# Refining a minibinder against a bacterial phage tail protein

The binder covered a surface of β-strands and adjoining loops on a phage tail protein from bacteria, where an exposed strand edge lay among hydrophobic patches and charged side chains. All structures and binding effects described here were computed, and none was measured.

Target sequence: MALGLIVKTGRILTAKLLLGQAVDGITHCAIGDGDASFSDPQNPPAPDIGQTGLRNERARKRYYKRTFLKEDAEGALLVNGVRYLETGEETNTIGIFFRFDEAEANGITIREYGFFGGDVQYVQSVTGDLAMGGVFHQDTNPTGEVLHPGYLYEVKNIPDFNKISDTRVELVGIIKI

Starting binder, 77 residues: DLTEEEREEIEEYVEEALEIMEEVAEAARALGETNEVQIGEMEFEMENGDTLHIFYAIEISDDEIDLQILGLGIERN

The binder's first strand paired with the backbone of target R168 and E170. Its sheet covered target I158, P159, F161 and L171, while its helix rested against target A76, L78 and R83. Each round made substitutions in the reference, the best design up to that point and initially the starting binder.

## Round 1: E36I

E36I, in the binder's first strand, gave a predicted gain. The glutamate had formed salt bridges with target R99 and R168, but also lay near the negative charge of target E170. Isoleucine gave up both bridges and rested against E170. Relief of that repulsion, together with a β-branched side chain suited to a strand, may have outweighed the lost bridges. This design became the reference.

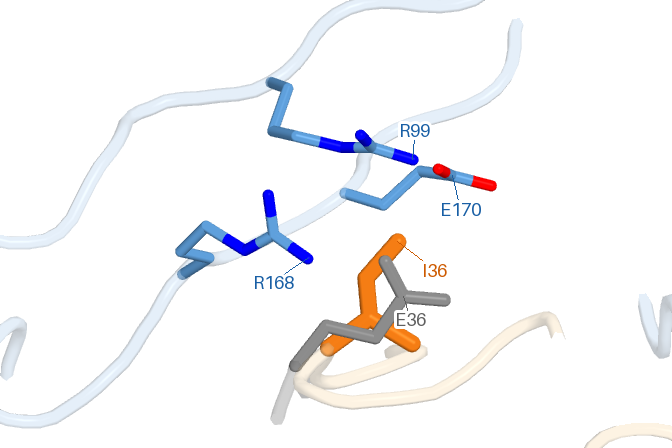
E36I beside target R99, R168 and E170, with the old side chain gray, the new one orange and target residues blue. Each close-up shows one of several predicted models, with close polar atoms joined by dashes; the text goes by what most predictions agree on, which may be fewer bonds.

## Round 2: L72F

L72F left predicted binding essentially unchanged. In the binder's third strand, leucine and phenylalanine alike only grazed target Q42, so the ring found little to cover. The reference stood.

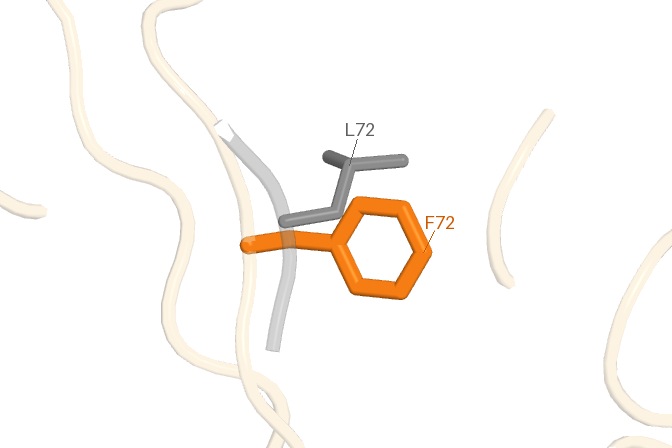
L72F, with no target residue close enough to be drawn.

## Round 3: L31A

The predicted effect of L31A was neutral. This helix leucine had only brushed target A76, and alanine made no lasting contact, suggesting that the position contributed little. The substitution was not kept.

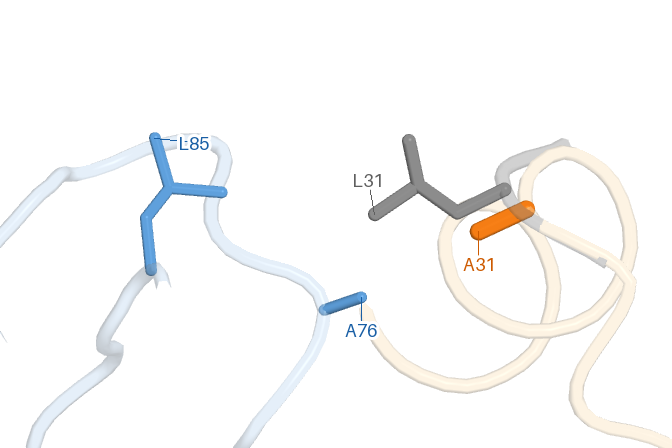
L31A with target A76 and L85.

## Round 4: I20L and A27V

Together, I20L and A27V made no appreciable predicted difference. On the binder's helix, L20 kept the contact with target L78 and added R83, while V27 met target A76 as alanine had. This face apparently tolerated modest changes in hydrophobic shape, and neither was retained.

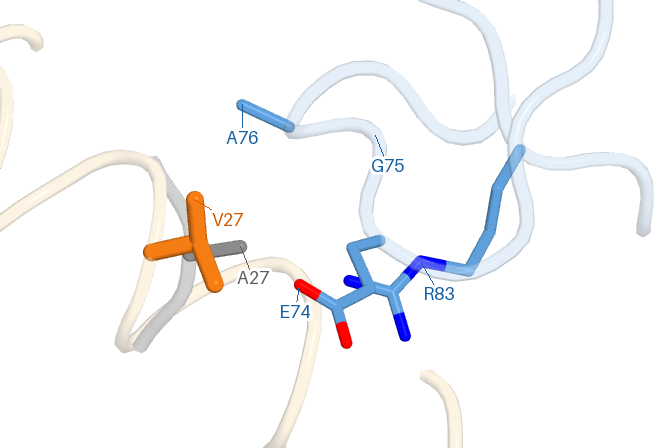
A27V with target E74, G75, A76 and R83.

## Round 5: E23K and A28K

E23K with A28K was also predicted to be neutral. Binder K23 lost the glutamate's salt bridge to target R83, whereas K28, further along the helix, leaned on target A76 and formed a bridge to E170. One ion pair may have compensated for the other. The reference was unchanged.

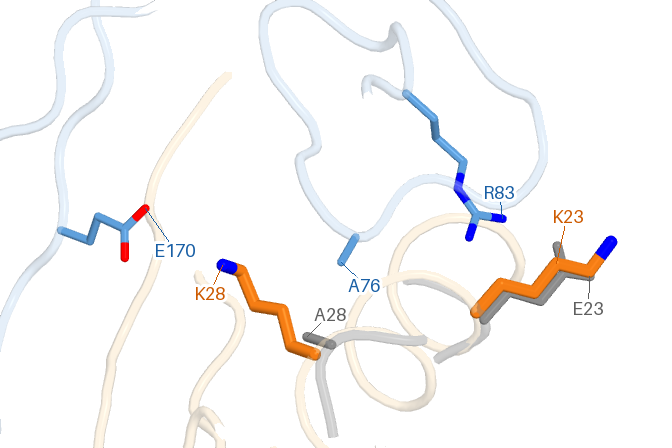
A28K and E23K with target A76, R83 and E170.

## Round 6: I36Q and L70K

I36Q and L70K produced a predicted loss. Binder Q36 still lay against target E170, but in the third strand K70 barely reached target P159 and F161, which leucine had covered. A charge probably suited that hydrophobic patch poorly, although losing the branched residue at 36 could also have mattered. Both were discarded.

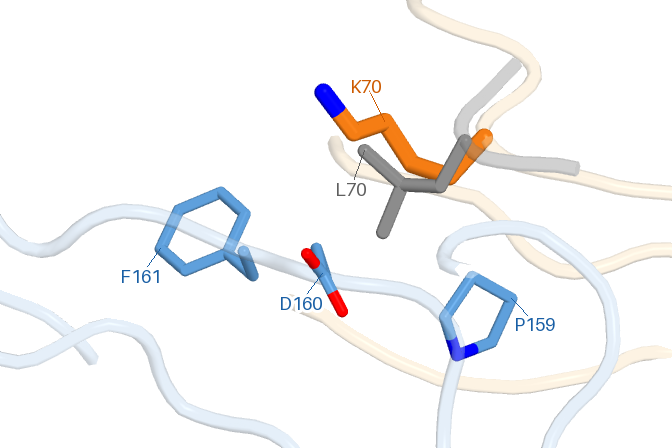
L70K with target P159, D160 and F161.

## Round 7: E23Q, A28F, L31I and G71F

For E23Q, A28F, L31I and G71F, the predicted effect was negative. In the binder's helix, Q23 reduced the salt bridge with target R83 to a hydrogen bond, F28 hardly met the target, and I31 made no stable contact. In the third strand, F71 gained contacts with target L3, Q42, N43, P44 and P159. The added contacts did not translate into an advantage, and no single cause could be assigned. The set was dropped.

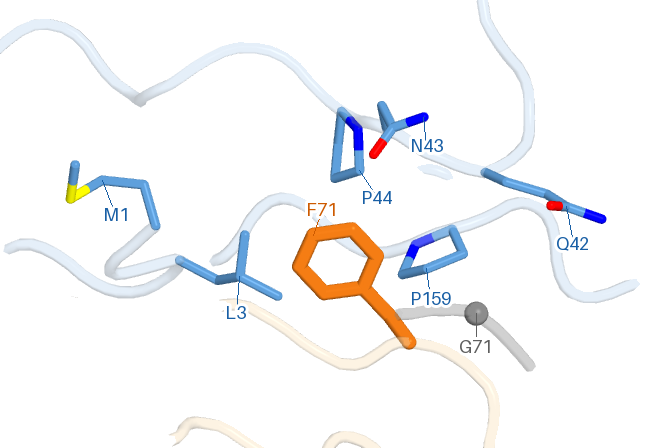
G71F with target M1, L3, Q42, N43, P44 and P159.

## Round 8: V24A, I39L and E59D

A predicted gain followed V24A, I39L and E59D. In the binder's first strand, L39 reached target V169 as well as F161 and L171. In the helix, A24 kept target L78 and R83 but let go of A76, and in the second strand D59 lost a faint contact with target T167. Leucine may have fitted the hydrophobic patch better, but its contribution was not isolated. All three entered the reference.

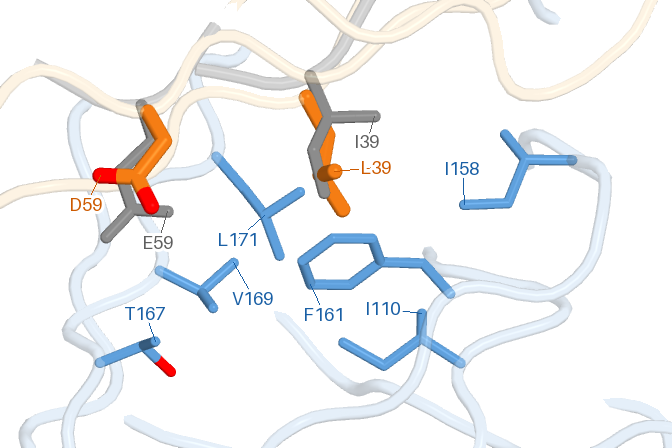
I39L and E59D with target I110, I158, F161, T167, V169 and L171.

## Round 9: M42H and L70W

M42H and L70W brought neither a predicted gain nor a loss. Binder W70 extended to target I158 and hydrogen-bonded to the backbone of P159 and D160, but binder V37 and A57 lost contact with target F161. In the first strand, H42 kept target G81 and gave up L78. The pair seemed to trade contacts, and was not kept.

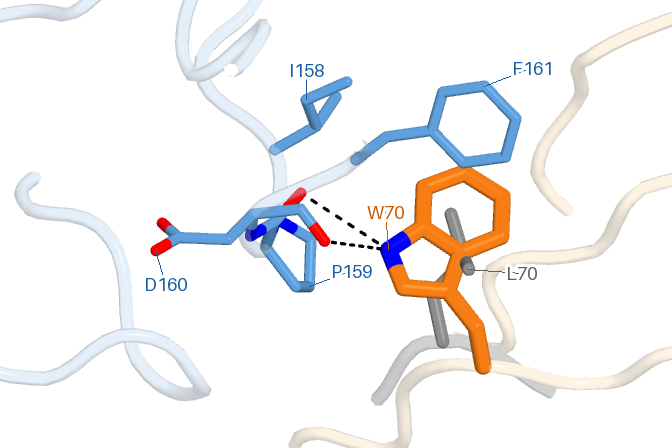
L70W with target I158, P159, D160 and F161.

## Round 10: M21Q

M21Q alone caused a predicted loss. The helix methionine had only skimmed target L78, and glutamine made no lasting contact, which seemed too little to explain the result. However, binder A24 also lost target L78 and R83, so methionine may have helped to seat the helix. It stayed in the reference.

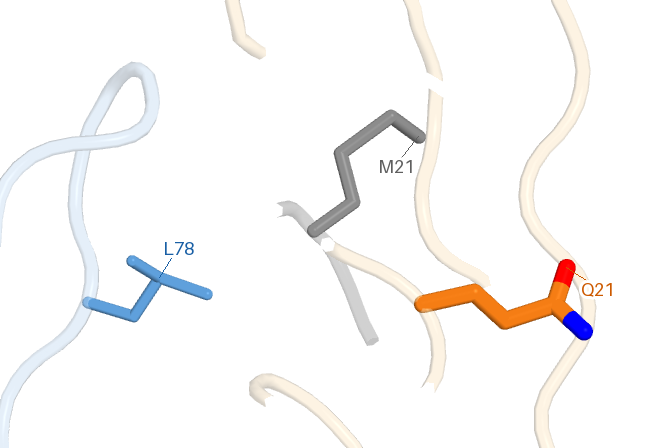
M21Q with target L78.

## Round 11: V37T, E41L, F55Y and G73Q

Predicted binding held level with V37T, E41L, F55Y and G73Q. Binder T37 preserved the strand pairing and added hydrogen bonds to target T167, while L41 loosened a contact with target L3. In the second strand, Y55 covered target I158 and P159 as phenylalanine had. In the third, Q73 reached target N43 and the backbone of P44. The new polar contacts brought no net benefit in this combination, and the reference stood.

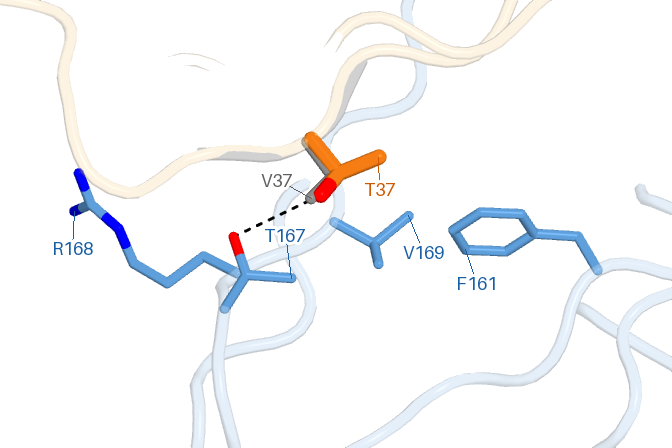
V37T with target F161, T167, R168 and V169.

## Round 12: H53Y and F55Y

The predicted effect of H53Y with F55Y was positive. Binder H53 had scarcely reached target M1, whereas Y53 lay against A2 and L3. Binder Y55 kept target I158 and P159 and added A2 and P44. Since F55Y had not made these extra contacts in round 11, the neighbouring rings may have worked together to cover the target's N-terminus. Both were carried forward.

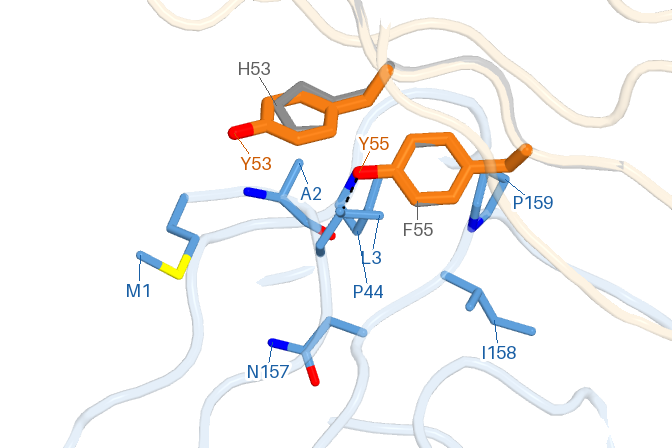
F55Y and H53Y with target M1, A2, L3, P44, N157, I158 and P159.

## Round 13: V37T and G73Q

V37T and G73Q yielded no predicted change of note. Binder T37 again hydrogen-bonded to target T167, and Q73 to target N43 and the P44 backbone. Such bonds replace bonds to water, which may explain the lack of net benefit. The pair was not adopted in this round.

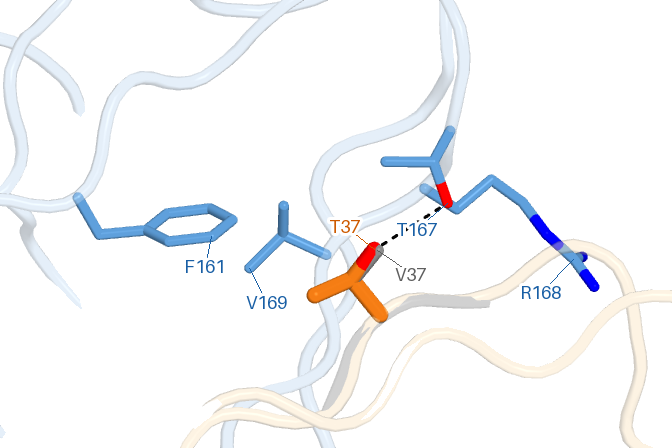
V37T with target F161, T167, R168 and V169.

## Round 14: A28T and Y55L

A28T and Y55L led to a large predicted loss. Binder T28 gained a hydrogen bond to the backbone of target A76. Binder L55 kept target I158 and P159 but exchanged A2 and P44 for L3, and binder V37 and L39 both lost target V169. Removing the aromatic ring may have unsettled the sheet, though a β-branched threonine could also have strained the helix. Neither was kept.

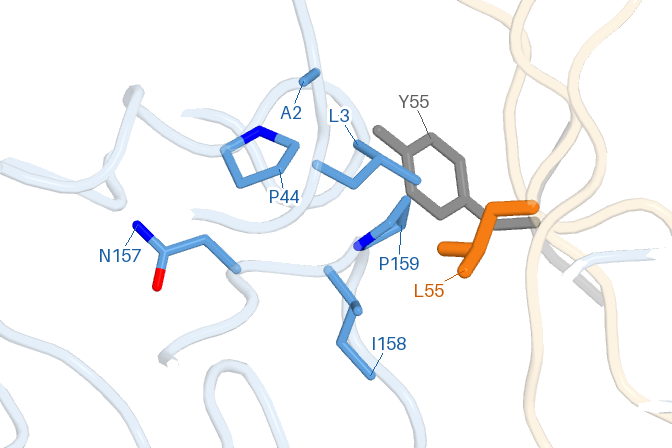
Y55L with target A2, L3, P44, N157, I158 and P159.

## Round 15: A24V, E33Q, V37I and G71E

With A24V, E33Q, V37I and G71E, the predicted effect was negligible. Binder V24 added target A76 and L77, the loop residue Q33 removed a like-charge approach to target E86, I37 matched valine's contacts, and E71 hydrogen-bonded to target Q42. Meanwhile, binder A57 lost target F161 and binder L70 lost target P159, perhaps offsetting those additions. The reference remained.

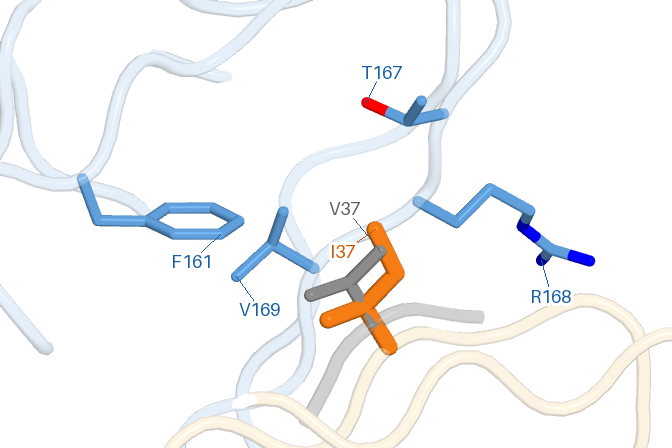
V37I with target F161, T167, R168 and V169.

## Round 16: G73Q

On its own, G73Q was neutral in the prediction. Where glycine had only grazed target N43, glutamine hydrogen-bonded to it and to the P44 backbone. These recurring bonds appeared insufficient by themselves, and glycine stayed.

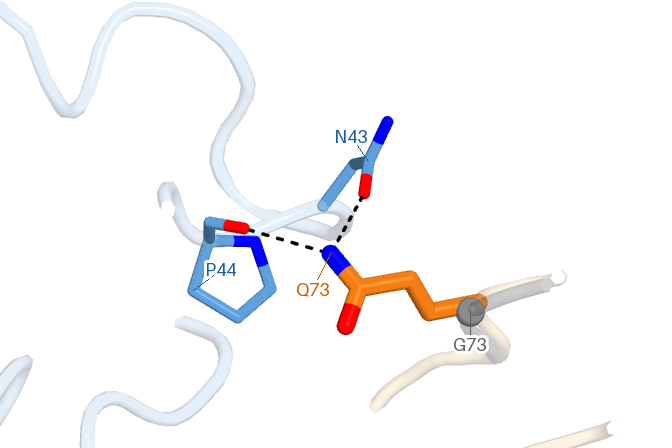
G73Q with target N43 and P44.

## Round 17: V37D and L39W

A large predicted loss accompanied V37D and L39W. Binder D37 kept the strand pairing and hydrogen-bonded to target T167, but placed a charge against F161 and V169. Binder W39 added target I110, Y113 and I158 to leucine's contacts. Burying a carboxylate, crowding the patch with a bulky ring, or both could have been responsible. The pair was rejected.

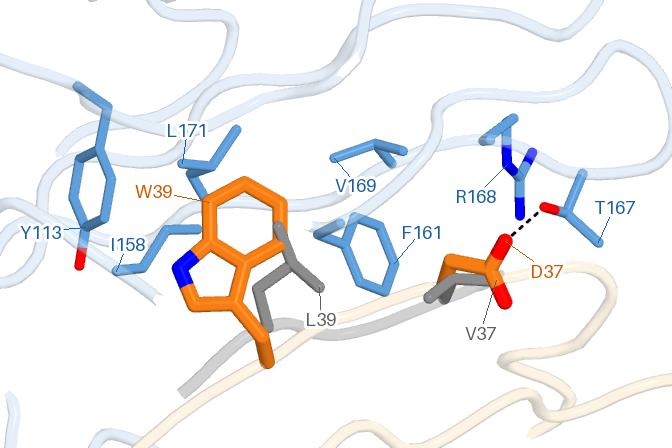
V37D and L39W with target Y113, I158, F161, T167, R168, V169 and L171.

## Round 18: V37T, Q38I, D59K and G73Q

V37T, Q38I, D59K and G73Q delivered a predicted gain. Binder K59 formed a salt bridge with target D166 and lay along T167, where aspartate had made no stable contact. Binder I38, like glutamine, only brushed target E170, while T37 and Q73 again hydrogen-bonded to target T167, N43 and P44. Because V37T and G73Q had been neutral together in round 13, the gain probably depended on D59K, Q38I or both, through charge complementarity or isoleucine's preference for strands. All four were retained.

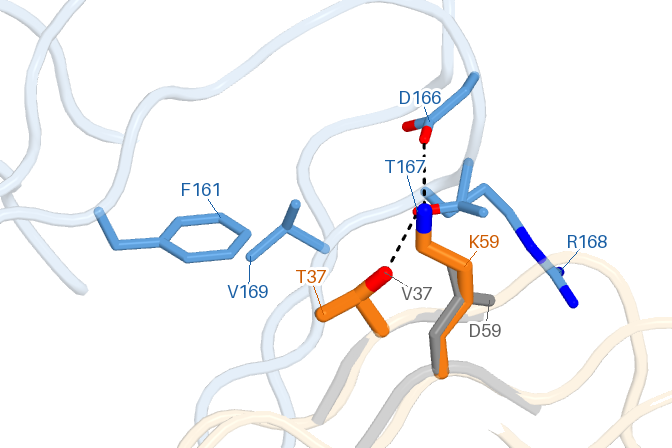
V37T and D59K with target F161, D166, T167, R168 and V169.

## The resulting design

Round 18 gave the best design overall, with a large predicted gain over the start and a confidently modelled interface. It carried V24A, E36I, V37T, Q38I, I39L, H53Y, F55Y, E59K and G73Q.

Final binder: DLTEEEREEIEEYVEEALEIMEEAAEAARALGETNITILGEMEFEMENGDTLYIYYAIKISDDEIDLQILGLQIERN

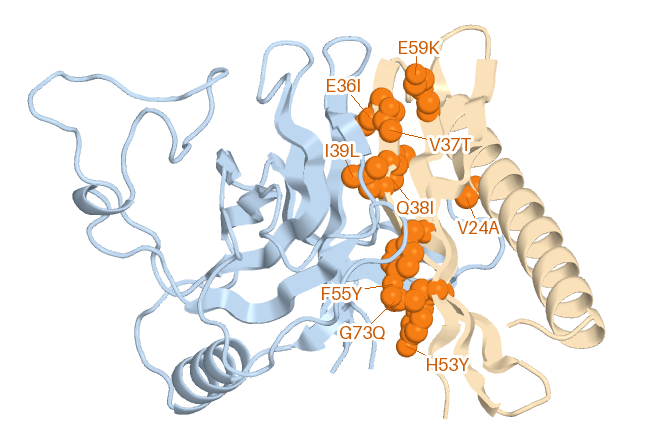
The final complex, with the target pale blue, the binder pale orange and side chains that differ from the start as orange spheres.

## What the target wants from a binder

The predictions favored a binder strand paired with the backbone of target R168 and E170, with isoleucine rather than glutamate at binder position 36. Around target F161, V169 and L171, they favored a compact, uncharged residue at binder 37 (valine, isoleucine or threonine) and leucine at 39. Binder 70 suited a hydrophobic side chain over target P159 and F161. Tyrosines at binder 53 and 55 were favored as a pair, covering the target's N-terminus, I158 and P159.

At the margins, the predictions favored lysine at binder 59, facing target D166, in combination with isoleucine at 38. The helix tolerated several hydrophobic side chains against target A76 and L78, but methionine was preferred to glutamine at binder 21.

The designs to avoid were those that put charge on the hydrophobic patch at binder 37 or 70, tryptophan at 39, or leucine in place of the ring at 55, although each of these came with a second substitution. Extra contacts or peripheral hydrogen bonds alone were no assurance of a predicted gain.